# Fitting a nanobody to a phage envelope protein

A lone tryptophan, the only one in the target's sequence, sits on a strand at a site otherwise built mostly from helices and loops. The target is a phage envelope protein from bacteria, and the binder is a 125-residue nanobody. All structures and outcomes here are a model's predictions, untested by experiment.

Target: MFTLQQIDELHARLGKAKTLALYVRSLHAIGVEHYESYVADGHSEYFGKDGYTIVSPPVHNPLVIADVSQPESFLQHLRRHELGETGYMDMSRGLAESGIEKWSVDAVGMTMTFYDMAGNAMLVNEIS

Starting nanobody: EVQLVESGGGLVQPGGSLRLSCAASGVTSPVIRGGWFRQAPGKGREFVATHSSTGGTTRTNYADSVKGRFTISRDNAGNSVYLQMNSLRAEDTAVYYCLFLVDDPDYLGYPYQYWGQGTQVTVSS

Predicted structure:
Amino acid sequence: MFTLQQIDELHARLGKAKTLALYVRSLHAIGVEHYESYVADGHSEYFGKDGYTIVSPPVHNPLVIADVSQPESFLQHLRRHELGETGYMDMSRGLAESGIEKWSVDAVGMTMTFYDMAGNAMLVNEIS
Amino acid sequence: EVQLVESGGGLVQPGGSLRLSCAASGVTSPVIRGGWFRQAPGKGREFVATHSSTGGTTRTNYADSVKGRFTISRDNAGNSVYLQMNSLRAEDTAVYYCLFLVDDPDYLGYPYQYWGQGTQVTVSS
């Protein structure tokens, strides 16, 4: 069974944009099948086999998620962060203001999906 | 790069007080959250306290076992975090580690975690 400490160690080595695929594959190797990261406070839920689940603590004080999604604004904030132009908090505020509730990483299928508050998939990326 | 150095540990009698300090050097990005964890012999690392000032408000959080006795604070620049420990008990004996979550733009999806080397607190009569 995987632990938050194992995940933190993997993220420290591989949590950068250029190593994302290896990070997700490494998570799968320790038993993570998918995880969800929530924009409102930065916590994540990691899911393994047989219903095994662990939850990380909140990263930051709560943000208000807009009820109406704004796809163009969302994509701009996400892109800037992926390019290293903004940090985690600026990205999180931008996603919250753009109506993004969470993103889900499927470690089996190697995809990342961003969802609004209504559960609409706002972007689906392959992790390569 | 970023290094965290704890200080202020030592030997103290039950009922006594200690103030732990954790200073970060090499920080070039904002600190999102600071905190303290501890590890007693034969036990896992456990949460003690956190201080977060993101979102325009300051929030502190404490483990139930220390609530009312310990106080976490940060300096104005946010690069040092402190733990005032009052009314110490034998069960508070542990190595105390500070933790900083840093908003490093090279990392995706989660801030980078920095841990200190630990400082020993021993509460013994």

Numbering runs sequentially along each chain, without an antibody scheme. The binder's CDR1 and CDR2 loops lie along target residues P58 to P62, while CDR3 reaches target H11, H81 and Y88. Mutations are always in the binder. Each variant is built on and compared with the reference, the best design so far.

## 1. I32M, R59Q, D103N and Y110R

I32 in CDR1 touches target V59, H60 and M89, and R59 in CDR2 lies against target N61 and P62. In CDR3, D103 hydrogen-bonds to the backbone of target Y88 and M89, and Y110 meets target H11 and V59.

The predicted loss is large, and the starting design remains the reference. The model cannot place this variant reliably, and no single mutation can be blamed.

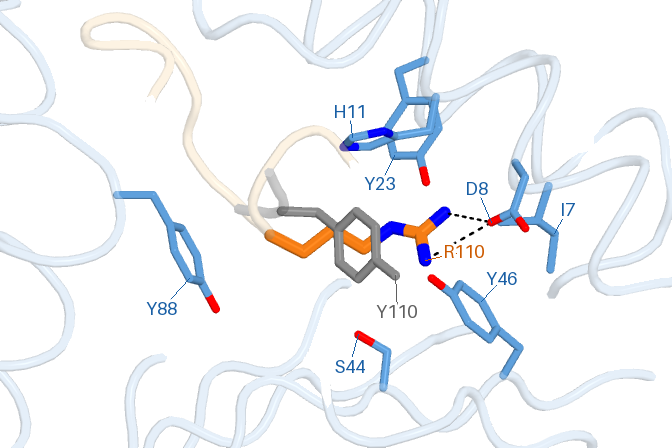
Y110R near target D8, H11 and Y88, with the old side chain gray, the new one orange and target residues blue. In every panel, a dashed line is a polar contact in that particular model; the description keeps to bonds found in a majority of the models.

## 2. S52I and Y110R

S52 in CDR2 hydrogen-bonds to target N61, while Y110 rests on target H11 and V59.

The pair is predicted to bind better and becomes the reference. I52 lies against target H60 and N61, and R110 keeps the H11 contact while forming a salt bridge with target D8. Added packing, charge pairing or both could be responsible.

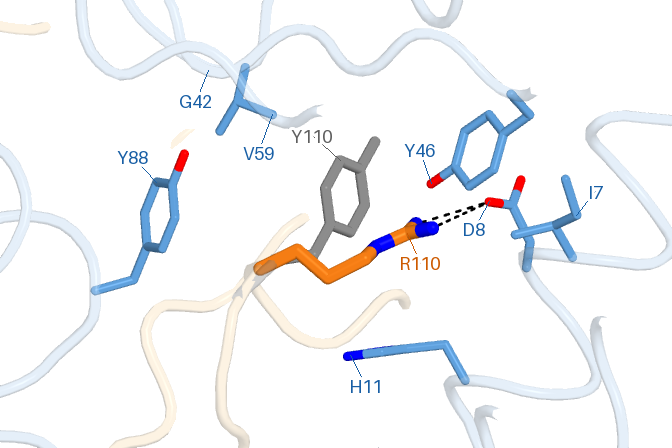
Y110R beside target D8, H11 and V59.

## 3. I52V, D103S, Y107F and R110D

I52 contacts target H60 and N61, D103 holds the target backbone at Y88 and M89, and R110 pairs with target D8. Y107 in CDR3 covers target H11, G15 and K16 and hydrogen-bonds to the A12 backbone.

The modelled interaction gets far weaker, with no dependable pose, and the reference stays. An aspartate at 110 might repel target D8, but that effect is not isolated.

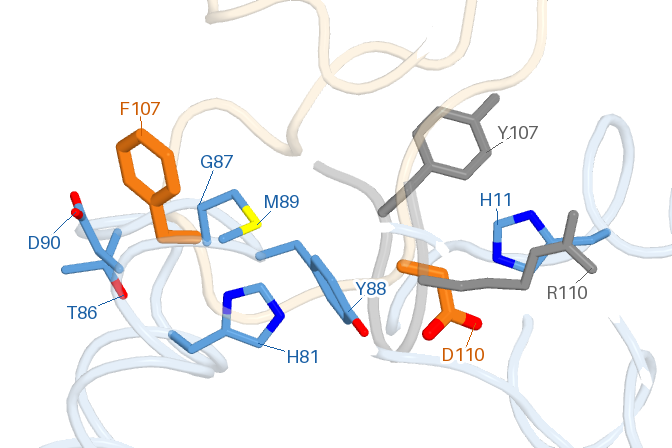
Y107F and R110D, laid onto the earlier pose, with target H11, H81 and Y88.

## 4. Y107L

Y107 lies over target H11, G15 and K16, bonded to the A12 backbone.

With leucine, the nanobody is far less likely to bind, by the model, so tyrosine stays. Leucine is branched and has no polar group, but without a reliable pose there are no contacts to explain the loss.

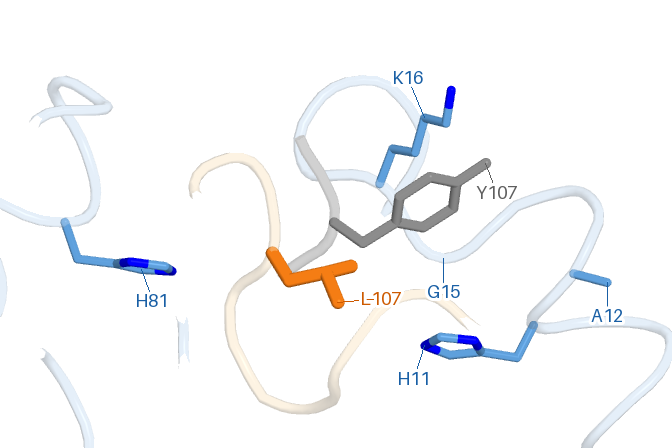
Y107L with target H11, A12, G15 and K16.

## 5. R59S, D103F, P111F and Y112T

R59 touches target N61 and P62, and D103 meets target G87 to M89. Further along CDR3, P111 sits against target V59 and Y88, and Y112 against target A12.

This variant is expected to be a far weaker binder and is dropped. It settles into no clear position. Two new rings could crowd the interface, though losing R59 or D103 may be enough.

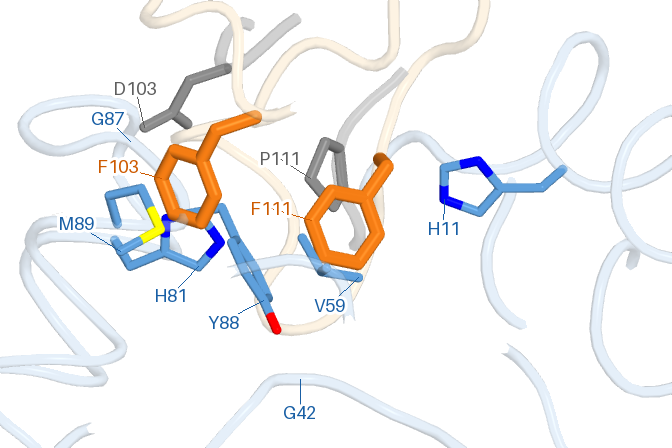
P111F and D103F, laid onto the earlier pose, with target V59, Y88 and M89.

## 6. R59Y

R59 extends from CDR2 along target N61 and P62.

Changing it alone brings a large predicted loss, so arginine is kept. Y59 only grazes target N61 and leaves P62 behind. A rigid ring probably cannot follow this loop as the long, flexible arginine does.

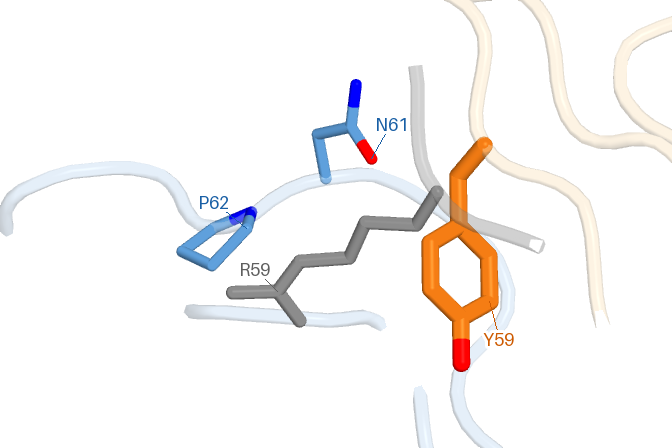
R59Y next to target N61 and P62.

## 7. L101I and G109K

In CDR3, L101 contacts target V59, while G109 scarcely reaches target H81, Y88 and the tryptophan, W103.

The variant is predicted to bind worse and is set aside. Yet K109 forms a salt bridge with target E82 and meets M91, W103, M112 and F114, while I101 nearly loses target V59. Burying a charge among hydrophobic residues may cost more than the bridge repays, although either mutation could contribute.

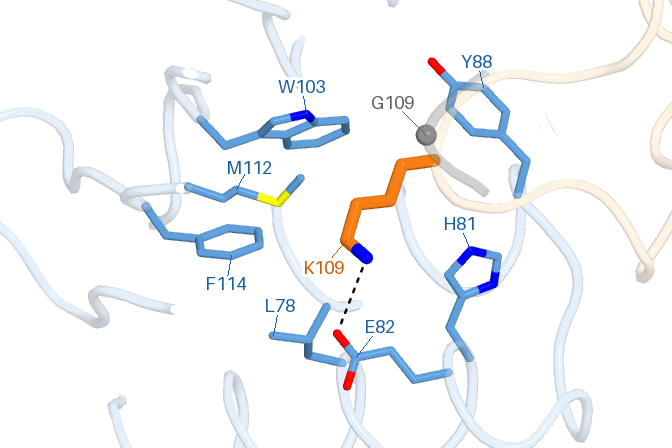
G109K among target E82, W103, M112 and F114.

## 8. G109L

Having no side chain, G109 makes only glancing contact with target H81, Y88 and W103.

The modelled interaction gets stronger, and leucine enters the reference. L109 nestles against target L20, W103 and M112, while the backbone hydrogen bond of binder L108 shifts from target H11 to H81. The gain plausibly comes from filling a hydrophobic hollow with an uncharged side chain.

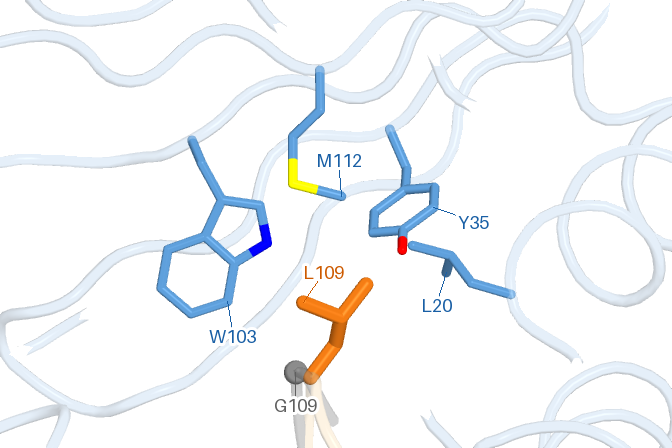
G109L with target L20, W103 and M112.

## 9. Y107P

Y107 spans target H11, A12, G15 and K16, still bonded to the A12 backbone.

Proline gives a predicted loss and is not kept. P107 touches target A17 instead, and binder L108 loses its A17 contact and its bond to target H81. Proline restricts the backbone, so it may distort the surrounding loop.

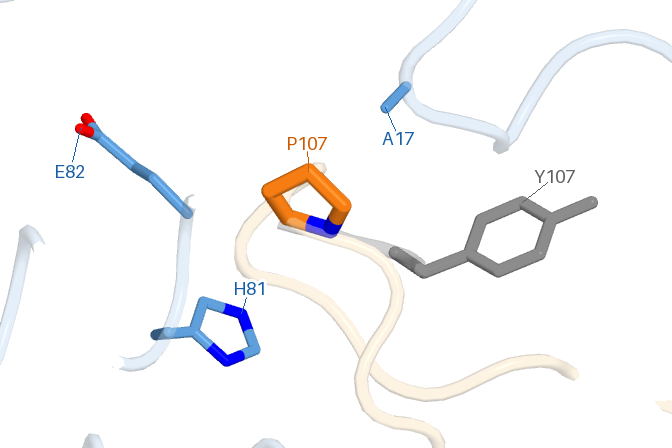
Y107P, with the old binder laid onto the new pose, near target A17, H81 and E82.

## 10. Y112R

Y112 leans on target A12.

The arginine variant is expected to be a stronger binder and becomes the reference. R112 touches the same alanine and forms no salt bridge, so the contacts do not explain the gain.

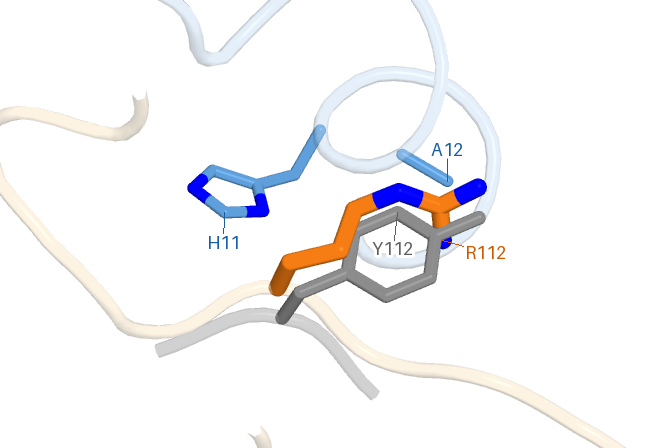
Y112R beside target H11 and A12.

## 11. R33T, I52M, P111A and Q113V

R33 in CDR1 hydrogen-bonds to the backbone of target P58, and Q113 in CDR3 to target D8. I52 meets target H60 and N61, and P111 meets target V59 and Y88.

Predicted binding is about the same, and the reference stands. T33 bonds to the target V59 backbone, M52 touches target P58 and H60, V113 stays against target D8, and A111 makes little contact. These positions may be tolerant, or gains and losses may cancel.

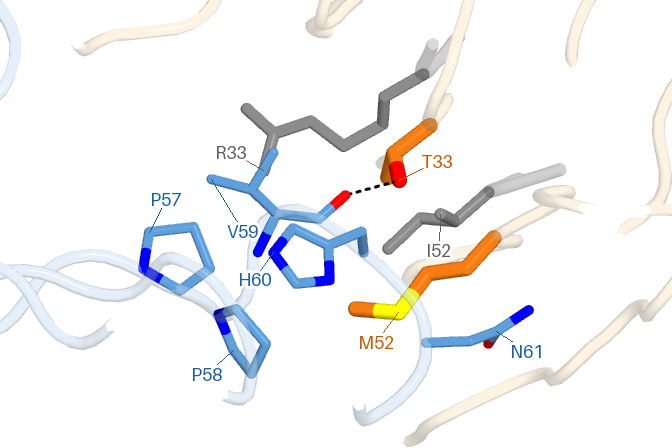
I52M and R33T along target P57 to N61.

## 12. G55D, T57I, L101V and L108F

In CDR2, G55 has no consistent partner, and the T57 backbone bonds to target N61. In CDR3, L101 touches target V59, and L108 touches target A17, H81 and E82.

The result is a predicted gain, and all four are carried forward. D55 forms a salt bridge with target R93, I57 adds packing against target N61, and V101 almost leaves target V59. F108 extends its predecessor's reach to target K16, L20 and L78, with a backbone bond to G15. The charge pair and the broad ring are likely contributors, though neither is tested alone.

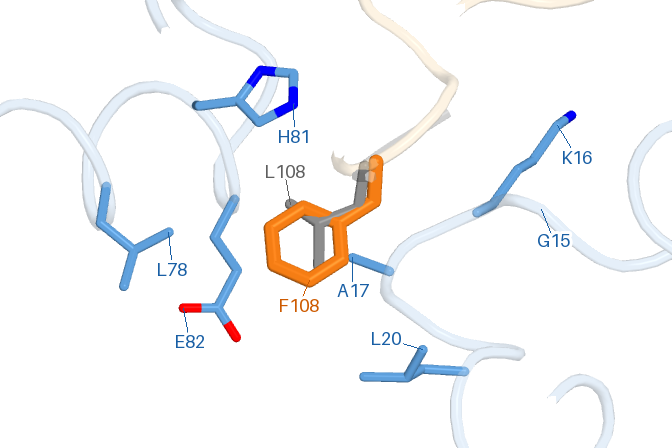
L108F among target A17, L20, L78 and H81.

## 13. F108D and P111Y

F108 covers a patch including target A17, L20, L78 and H81, and P111 rests on target V59 and Y88.

By the model, this variant is far less likely to bind, so the reference holds. D108 hydrogen-bonds to target H81 but abandons both leucines. Y111 adds contact with target H11, while R110 loses its bridge to target D8. A charge on a hydrophobic patch and crowding from the tyrosine are both plausible causes.

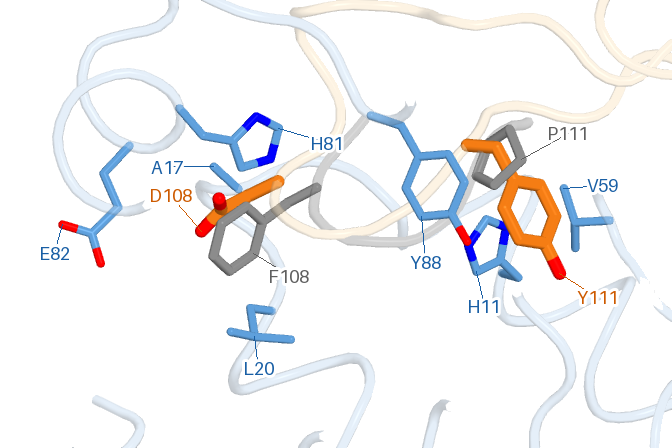
F108D and P111Y with target H11, L20, H81 and Y88.

## 14. D103R

Binder D103 sits against target G87, Y88 and M89, hydrogen-bonding to the backbone of the last two.

Arginine is predicted to bind far worse and is discarded. R103 retains only contact with target M89, and both bonds disappear. A carboxylate can accept hydrogen bonds from backbone NH groups, whereas arginine's side chain is a donor, which probably explains the difference.

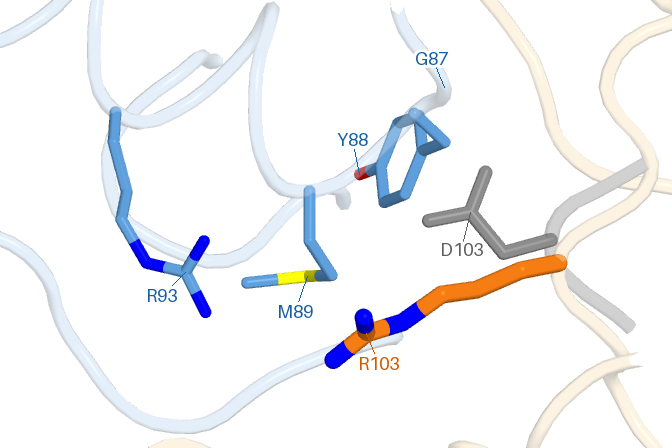
D103R near target G87, Y88, M89 and R93.

## 15. P105Y, D106Q, Y107S and F108I

In CDR3, P105 brushes target G84, T86 and G87, and D106 touches target K16. Y107 lies around target H11 and A12, and F108 reaches target L20 and L78.

A large predicted loss leaves the reference unchanged. Y105 gains contact with target E85 to G87, but S107 makes only a backbone bond to target H81, and I108 touches only target A17. The lost packing may outweigh what is added.

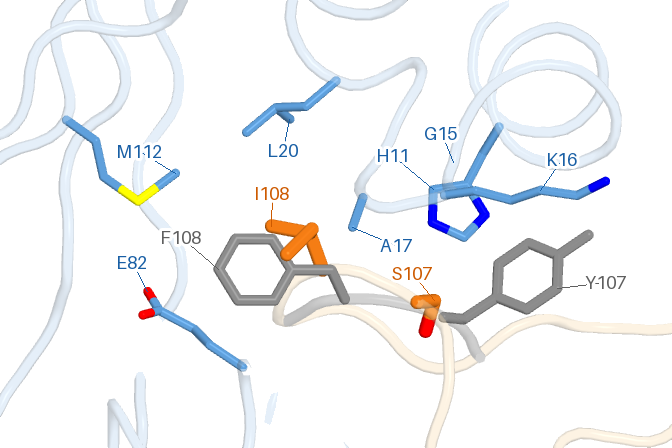
F108I and Y107S with target H11, K16, A17 and L20.

## 16. Y107Q and F108S

Y107 contacts target H11, A12, G15 and K16, and F108 continues across target A17, L20, L78, H81 and E82.

The modelled interaction gets weaker, and neither mutation is kept. Q107 makes only faint contacts, and S108 keeps just target A17 and the backbone bond to G15. Serine is probably too small and polar for this patch, though its share of the loss is unknown.

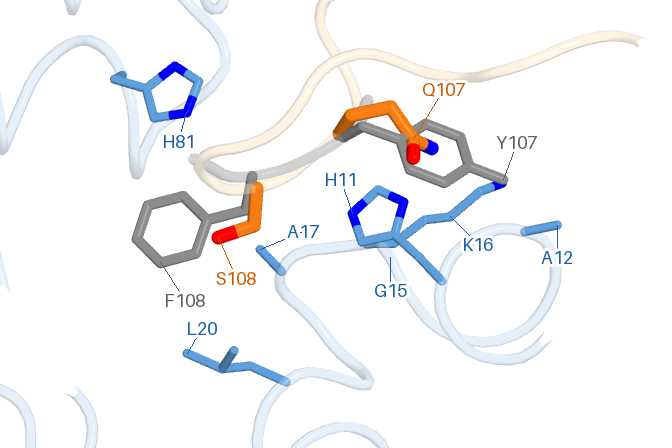
F108S and Y107Q with target G15, A17, L20 and H81.

## 17. Y107R

Y107 bonds to the backbone of target A12 and lies against H11, G15 and K16.

The model sees little change, so tyrosine remains. R107 hydrogen-bonds to the backbone of target H11 and A12 but brings its positive charge near target K16, which now pairs with binder D106. These effects may balance.

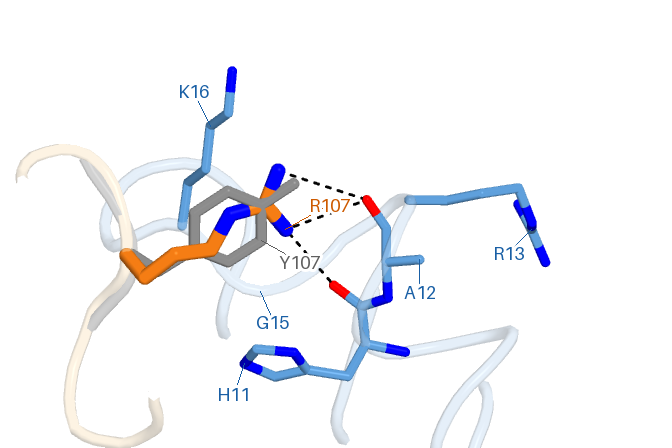
Y107R beside target H11, A12 and K16.

## 18. S53Y, D55E, Y107G and R112K

S53 in CDR2 skims target N61, and D55 pairs with target R93. Y107 covers target H11, A12, G15 and K16, and R112 also touches A12.

Expected binding is roughly unchanged, and the reference is retained. E55 keeps the salt bridge and adds target N61 and L63. Y53 and G107 hardly touch the target, and K112 has no steady partner. The ring at 107 thus appears dispensable here, though other mutations may compensate.

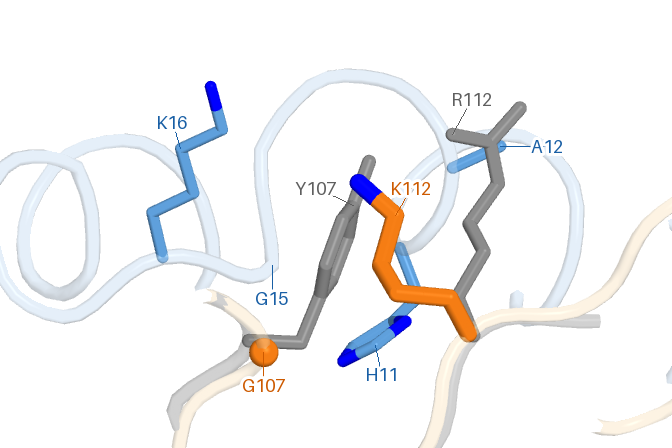
Y107G and R112K with target H11, A12, G15 and K16.

## What this target wants from a binder

The best design is variant 12, which carries S52I, G55D, T57I, L101V, L108F, G109L, Y110R and Y112R. It is predicted to bind far better than the start, with a confidently modelled interface.

Final nanobody: EVQLVESGGGLVQPGGSLRLSCAASGVTSPVIRGGWFRQAPGKGREFVATHISTDGITRTNYADSVKGRFTISRDNAGNSVYLQMNSLRAEDTAVYYCLFVVDDPDYFLRPRQYWGQGTQVTVSS

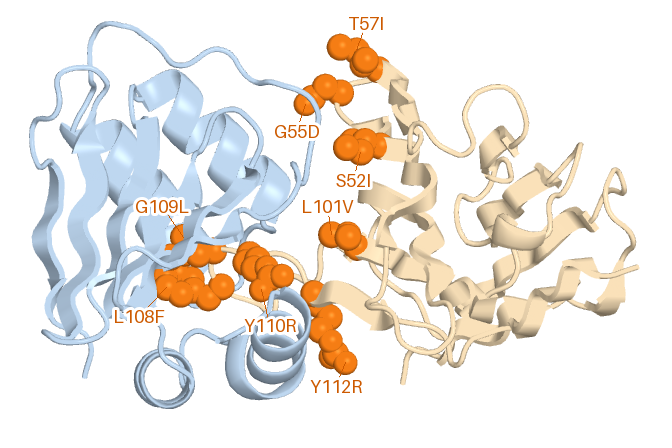
The final complex, with the target pale blue, the binder pale orange and side chains that differ from the start as orange spheres.

The predictions favor a hydrophobic center in CDR3, with leucine at 109 against target W103 and M112 and, on evidence from combined mutations, phenylalanine at 108 over target L20 and L78. They also favor keeping aspartate at 103 for the backbone of target Y88 and M89, and arginine at 59 along target N61 and P62. Arginine at 112 helps for no evident reason.

An acid at 55 facing target R93, arginine at 110 facing target D8 and a nonpolar residue at 52 all accompany predicted gains, though none is isolated. Position 107 follows no simple size rule: tyrosine and arginine both suit it, and glycine passes in one combination.

The model disfavors leucine or proline at 107, tyrosine at 59 and arginine at 103. With less certainty, it also argues against charged residues at 108 or 109 and against trading the ring at 108 for a smaller side chain.